How does a helical protein hold on to a surface made mostly of loops, where nonpolar rings, exposed backbone and charged side chains lie close together? That was the chemical problem posed by this site on the acyl-coenzyme A thioesterase THEM4 from Ktedonobacterales. The structures and outcomes we will discuss were all computed, and none was tested by experiment.

The target, possibly one domain of the full protein, was: MEQLAFQDVFSGDLSQCWGCGCHNPHGLQIKSYWAEEGQETICTWQPQDQHTAAWLNVLSGGIIASLIDCHSVSTAMMVALHDAGYAWTSEPPVIYITASLQVTYLKPTPMTSPVTIRARVTEKGKKKMLVQSSLFAQDELCARGEVVAVRYTPATQ

The starting design, a 91-residue minibinder, was: VAEVERLIDELVANATSEGELYKALVLAEAEGLSEAELEEVKAIITEIHRSIQKQFKGASPAEAARLDAAQDLLFEIHPEIVKMAEEKAAQ

Backbone model:
């Protein structure tokens, strides 16, 4: 039986994210899982031809940023829910959003094989998570990410 | 379970003024519940969280502050309820 990804539990508008929405047919539809429960997450994603940079077989930097962004925010939510004792078998009771995204590109990322992103929360605040991530292709570290994820509070609108 | 649910409702209504008091009352009342009843409390907390998330839309600044404070308190309560349920299951 196929394991449930974190993104699979969302419905309605929350399932429409271009990066990770499981019901957005035009999006990347990434899937995030525990690599080590409570500690480290993993996302494996296969590039398609439309995701190319200006050079063939090199993954677009904007796609890399989108993968890191969505997987990292998902990691923040997964850790927050895990620490609060929630199982993710249904839509989560809290939502996190990106406050800051930094990506460092280390090597060209080949498109001919899946990419793998591993992420960990490295600082935990009351409503803020700092997430560090690493993107690999063909077992080579190709990019790193640093994301500040914050719990959604609509009062700022 | 009904008393715990009532206390959680009071917690949400008074989150910015007496939220810590109601948190303490919820946890004290929950201590007397069975494992099955604690599982019901976990479900109640999850449903109330989802209701709060929906209420943010259109909330005044004062209501948003109350809802935010209520979420904070429920996020603190839930793991304690989980711990209690696990302790009861181990008996």

The binder faced the site with its second and third helices. Across from them, the target offered a stretch from Ala84 to Ile95, a basic cluster of Lys126, Lys127 and Arg151, and a loop carrying Thr153 and Pro154. Each candidate was made from the best design so far, which I will call the reference, and compared with it. Mutated residues always belong to the binder, and their partners to the target.

We began with p.Ser60Asp/p.His78Lys. Ser60, in a loop, had no regular partner, while His78, on helix 3, hydrogen-bonded to the Ala84 backbone and lay against Gly85 and Tyr86. Predicted binding went down. The candidate could not be placed reliably, but a flexible, charged lysine may have been a poor substitute for a flat ring.

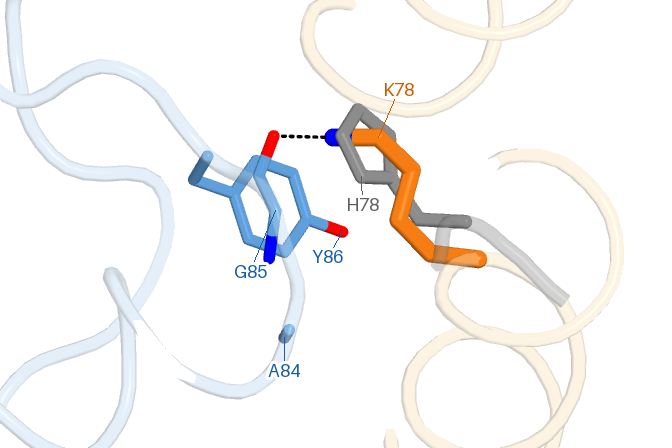
Here is p.His78Lys near Ala84, Gly85 and Tyr86, with the old side chain gray, the new one orange and the target's residues blue. Dashes in these pictures mark polar contacts in a single prediction; the text follows the consensus of the predictions, so the two can differ.

Next came p.His49Gly/p.Asp72Gln/p.Phe75Leu. His49, on helix 2, hydrogen-bonded to Tyr86 and touched Pro93. On helix 3, Asp72 formed salt bridges with the basic cluster, and Phe75 covered Ala84, Tyr86 and Val94. The modelled association was weaker than in the reference. Its geometry was uncertain, and losing either the histidine ring or the negative charge could have contributed.

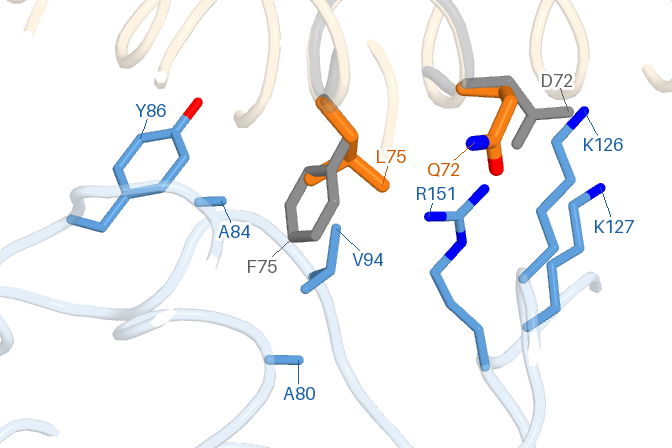
This shows p.Phe75Leu and p.Asp72Gln, laid onto the earlier design's pose, near Tyr86, Val94 and the basic cluster.

The mutation p.Phe56Tyr added a hydroxyl to a helix 2 ring that rested on Pro154. With it, the target was expected to be held about equally tightly. No dependable arrangement emerged, so I can only suggest that the ring position tolerated the addition.

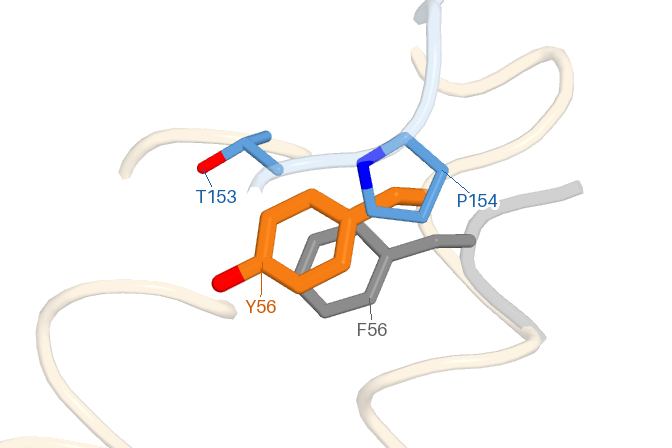
Here p.Phe56Tyr appears beside Thr153 and Pro154.

In p.Arg50Gly/p.Ala64Glu/p.Phe75Leu, Phe75 changed along with Arg50, on helix 2, which hydrogen-bonded to Ser90 and the Glu91 backbone, and Ala64, on helix 3, which touched Ala155. Predicted engagement remained roughly steady. Gly50 had no lasting contact, Glu64 only grazed Ala155 and Thr156, and Leu75 kept Val94, while the binder's Gln71 settled against Arg151. Arginine's hydrogen bonds were perhaps worth little, unless other changes compensated.

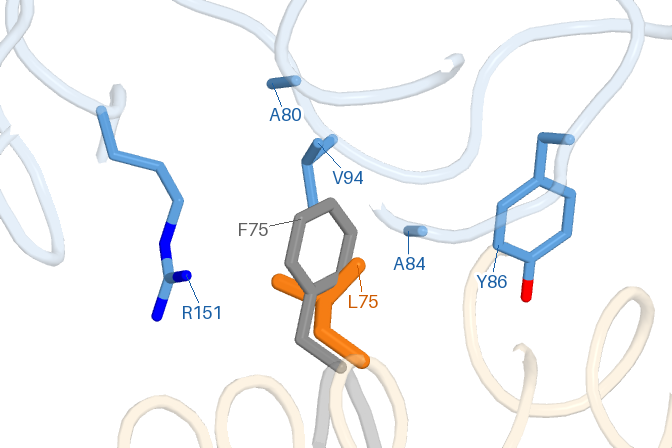
This view shows p.Phe75Leu among Ala84, Tyr86, Val94 and Arg151.

With p.Phe56Met, the ring on Pro154 gave way to a flexible thioether. Computed affinity showed no real departure from the reference. The placement was unresolved, though the result suggested that aromaticity was not essential here.

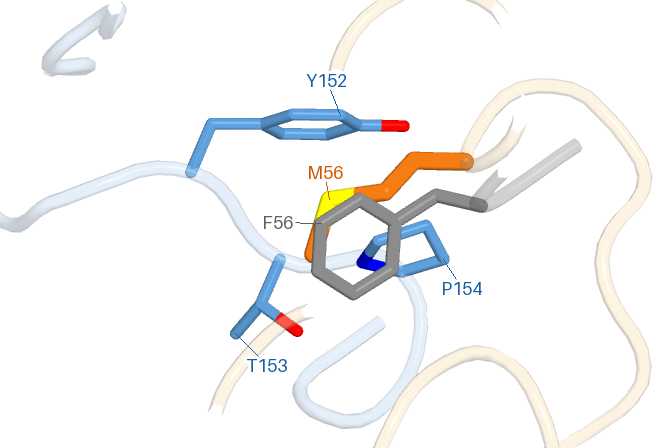
Here p.Phe56Met is drawn with Tyr152, Thr153 and Pro154.

The candidate p.Asp72Glu/p.Phe75Leu lengthened the acid facing the basic cluster and shrank the residue over Ala84, Tyr86 and Val94. In sum, the prediction was neutral. The new contacts could not be established, but glutamate presumably preserved the attraction to those positive charges.

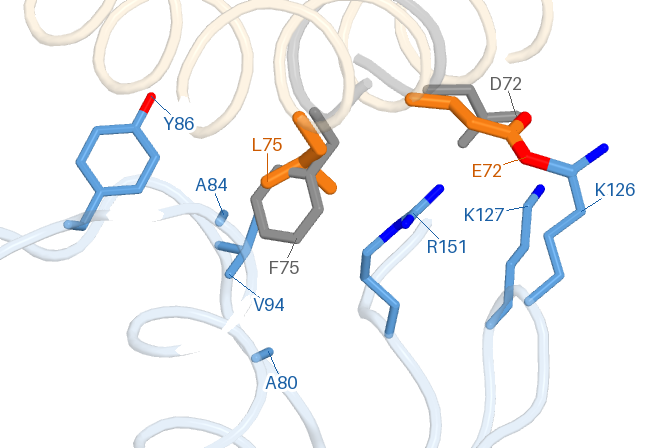
We see p.Phe75Leu and p.Asp72Glu with Tyr86, Val94 and the basic cluster.

Then p.Gln71Ser shortened a helix 3 residue that only brushed Pro93, Val94 and Arg151. Predicted binding went up, and this became the reference. Ser71 itself had no persistent partner, but the binder's Arg50 now leaned on Glu91, Gln53 on Pro93 and Ala64 on Pro154. Removing a long, poorly engaged side chain may have let the helices seat more closely.

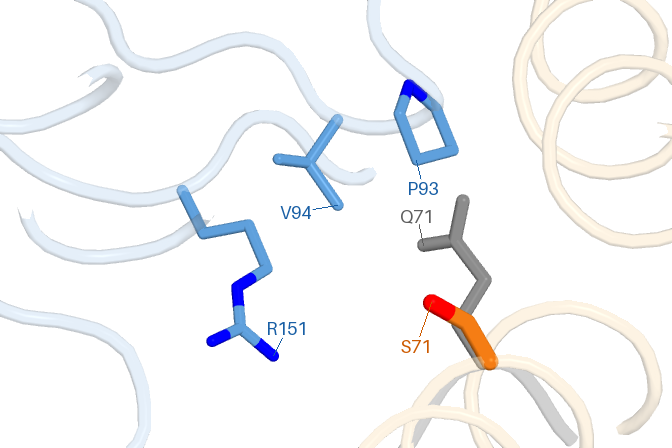
Here is p.Gln71Ser opposite Pro93, Val94 and Arg151.

The candidate p.Lys42Leu/p.His49Lys/p.Phe56Leu altered helix 2. Lys42 had no regular partner, His49 engaged Tyr86 and Pro93, and Phe56 met Pro154. The modelled association was far weaker than in the reference, and no trustworthy structure emerged. Lysine probably could not reproduce histidine's combination of ring contact and hydrogen bonding, although the leucines may have shared the blame.

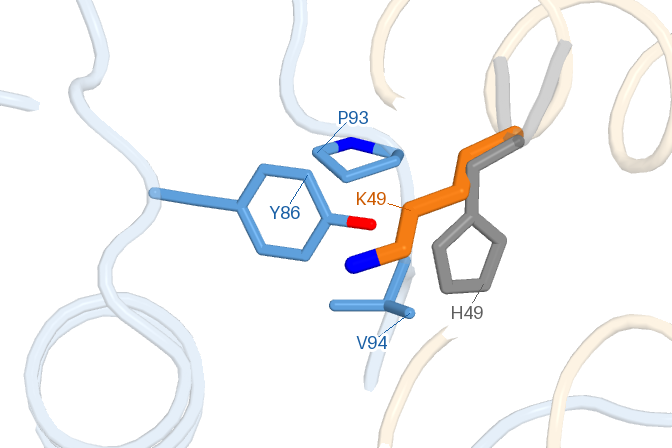
This shows p.His49Lys, laid onto the earlier design's pose, near Tyr86, Pro93 and Val94.

With p.His78Phe, the ring that lay on Gly85 and Tyr86 gave up its ability to hydrogen-bond to Ala84. The target was expected to be held about as tightly, and the mutation was set aside. Phe78 kept Gly85 and Tyr86, while the binder's Arg50 lost its close fit against Glu91. Ring contact apparently sufficed without the hydrogen bond.

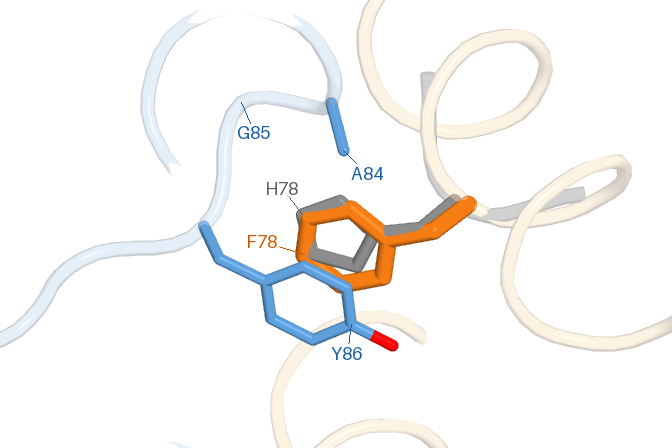
Here p.His78Phe sits by Ala84, Gly85 and Tyr86.

The mutation p.Ala62Glu put an acid at a helix 3 position with no consistent target contact. Predicted engagement stayed about level. Glu62 found no partner either, which probably explained the indifference.

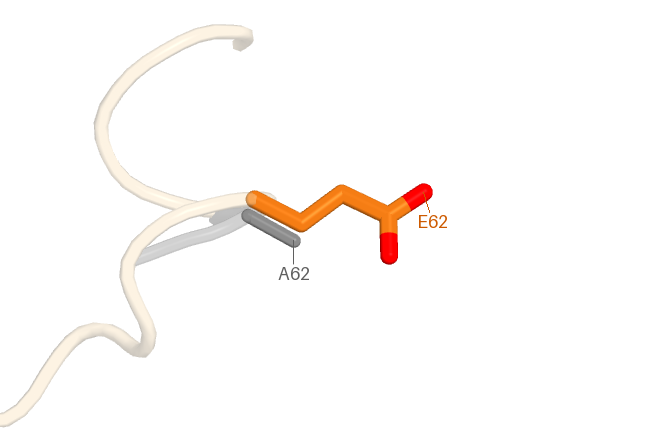
This is p.Ala62Glu, with no target residue close enough to be drawn.

In p.Ile45Leu/p.His78Tyr, Ile45, on helix 2, had only skimmed Tyr86, while His78 had engaged Ala84, Gly85 and Tyr86. Computed affinity declined from the reference, with the binding geometry left in doubt. Since phenylalanine had been tolerated at 78, the tyrosine hydroxyl or the differently branched Leu45 was the likely difficulty.

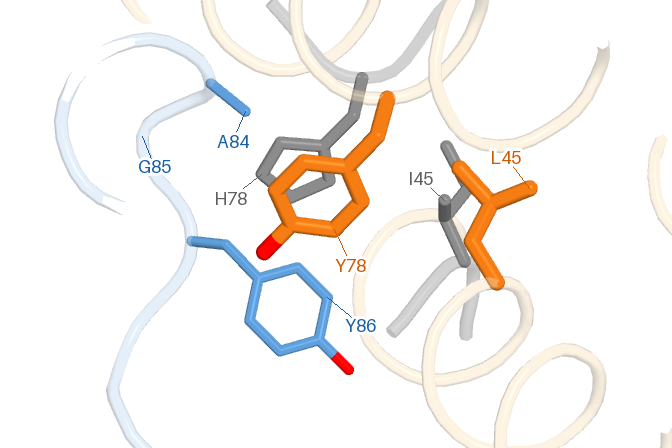
We see p.His78Tyr and p.Ile45Leu with Ala84, Gly85 and Tyr86.

Now consider p.Arg50Val/p.His78Phe. Arg50 hydrogen-bonded to Ser90 and the Glu91 backbone and lay along Glu91 and Pro93, while His78 still met Ala84, Gly85 and Tyr86. The prediction was a large improvement, and the pair entered the reference. Val50 nestled against Glu91, Pro92 and Pro93, and Phe78 covered Gly85 and Tyr86. The binder's Lys54 gained contact with Glu91 and Phe56 with Thr153, though Asp72 lost its bridge to Arg151. Because p.His78Phe alone had been neutral, valine was probably decisive, perhaps with help from Phe78. A compact hydrocarbon plausibly suited the proline rings better than a long cation, while supplying surface that glycine lacked.

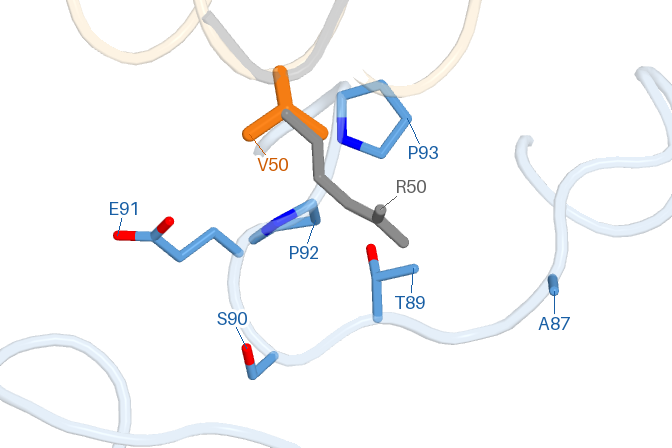
Here p.Arg50Val faces Ser90, Glu91, Pro92 and Pro93.

The candidate p.Thr46Ser/p.Gln53Asn/p.Lys54Gln trimmed helix 2. Thr46 touched Tyr86, Gln53 spanned Pro93, Val94 and Ile95, and Lys54 formed a salt bridge with Glu91. Predicted binding went down sharply. Ser46 kept Tyr86, Asn53 hydrogen-bonded to the Pro93 backbone, and Gln54 hydrogen-bonded to Glu91. Helix 3 gained some contacts, but His49 lost its snug fit on Tyr86 and Val50 left Pro93. The new hydrogen bonds seemingly could not repay the lost packing and charge pairing.

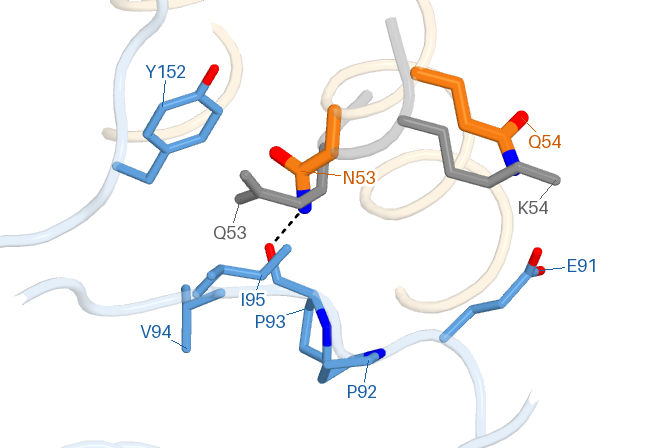
This shows p.Gln53Asn and p.Lys54Gln along the stretch from Glu91 to Ile95.

With p.Val50Ala/p.Asp68Gln, the valine on Glu91 and the prolines shrank, and the helix 3 acid paired with Lys127 became neutral. The modelled association was much weaker than in the reference. The complex was poorly defined, so reduced nonpolar contact and lost charge both remained plausible causes.

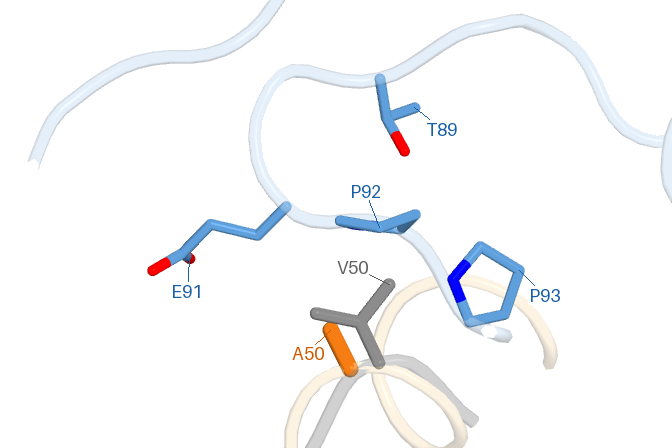
Here p.Val50Ala, laid onto the earlier design's pose, appears near Glu91, Pro92 and Pro93.

In p.Ile45Arg/p.Phe56Trp/p.Ala64Arg, larger residues replaced Ile45, at the edge of Tyr86, Phe56, on Thr153 and Pro154, and Ala64, also on Pro154. The target was expected to be held far more weakly. Without a reliable structure, I can only propose crowding around Pro154, or added positive charge opposing a partly basic site.

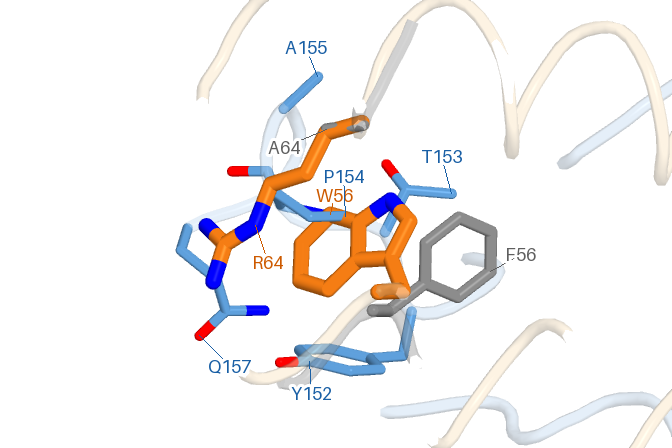
We see p.Phe56Trp and p.Ala64Arg, laid onto the earlier design's pose, near Thr153, Pro154 and Ala155.

The candidate p.Phe56Leu/p.Asp68Glu changed the ring on Thr153 and Pro154 and the acid bridging to Lys127. Predicted engagement faded greatly. Leu56 only grazed Tyr152 and Pro154, and Glu68 lay against Thr153 without the salt bridge. New bridges from the binder's Lys57 to Asp13 and Asp72 to Arg151 evidently did not compensate. Leucine may have lacked the reach of phenylalanine or methionine, and the longer acid may have been misplaced.

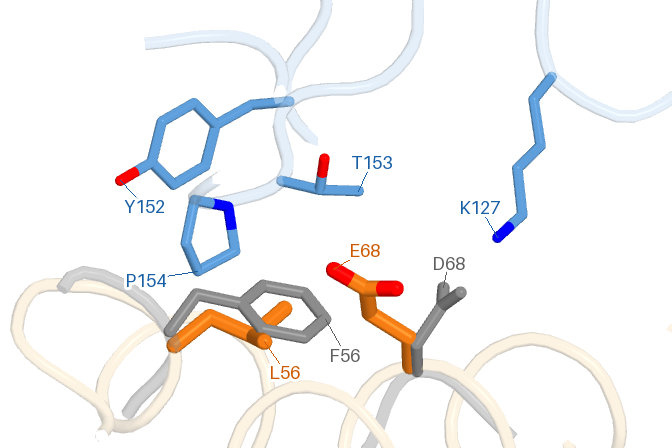
Here are p.Phe56Leu and p.Asp68Glu with Lys127, Tyr152, Thr153 and Pro154.

With p.Val50Glu/p.Asp72Ser, an acid replaced the valine against Glu91 and the prolines, and serine replaced the acid bridging Lys126 and Lys127. Computed affinity fell far below the reference. No arrangement was convincing, but repulsion from Glu91 and the loss of those salt bridges were both reasonable suspects.

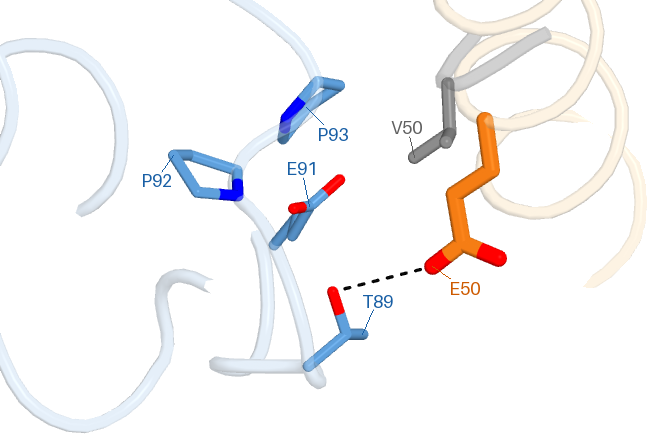
This shows p.Val50Glu beside Glu91, Pro92 and Pro93.

In p.Leu21Lys/p.Ala62Glu/p.Phe75Leu, neither Leu21, on helix 1, nor Ala62 had a regular partner, while Phe75 touched Ala84, Tyr86, Val94 and Arg151. The prediction was an improvement, and all three mutations were kept. Lys21 and Glu62 remained unengaged, and Leu75 retained Val94 and Arg151. Both Asp68 and Asp72 gained salt bridges to Arg151, although Asp72 lay less closely against Lys126. Leucine may have left room for that network, but it had appeared earlier in neutral and weaker candidates and was never tried alone, so the credit belonged to the combination.

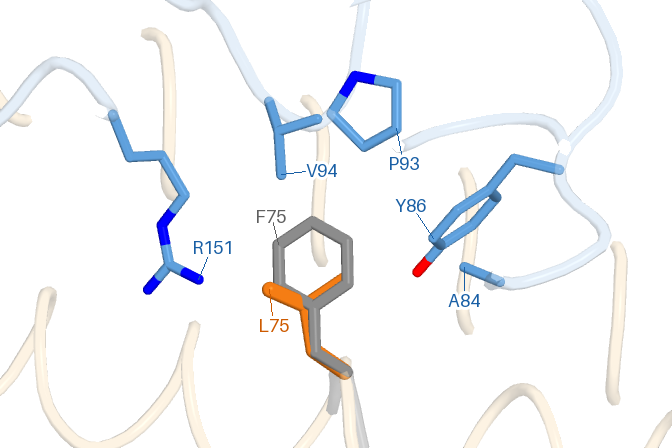
Here p.Phe75Leu is shown with Ala84, Tyr86, Val94 and Arg151.

That candidate was the best overall, carrying p.Leu21Lys/p.Arg50Val/p.Ala62Glu/p.Gln71Ser/p.Phe75Leu/p.His78Phe. It was predicted to bind far better than the starting design, with a confidently modelled interface.

Its sequence was: VAEVERLIDELVANATSEGEKYKALVLAEAEGLSEAELEEVKAIITEIHVSIQKQFKGASPEEAARLDAASDLLLEIFPEIVKMAEEKAAQ

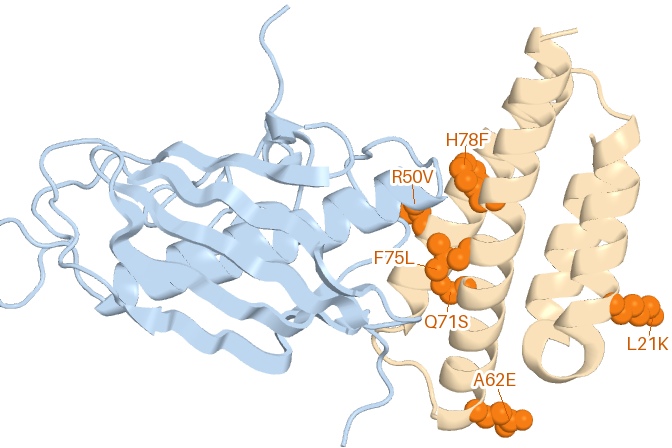
This is the whole final complex, with the target pale blue, the binder pale orange and the side chains that differ from the start as orange spheres.

So what did this target want from a binder? On helix 2, the predictions favored a compact hydrophobe at 50 against the proline loop, His49 and Thr46 on Tyr86, Gln53 reaching across Pro93 to Ile95, and a positive charge at 54 for Glu91. Around Pro154, they favored a small Ala64 and phenylalanine at 56, where tyrosine and methionine were tolerated early on. On helix 3, they favored aspartates at 68 and 72 for the basic cluster, a small residue at 71, leucine at 75 in the final context, and phenylalanine or histidine at 78, with Pro79 against Ala84.

The changes to avoid were less certain, because they came in combinations. The predictions went against candidates that neutralized either aspartate, lengthened Asp68, removed the His49 ring, put alanine or an acid in place of Val50, trimmed Gln53 and Lys54, placed leucine at 56 or lysine or tyrosine at 78, or added bulk around Pro154. Overall, they favored closely fitted side chains along the loops, with opposite charges placed where they could reach their partners.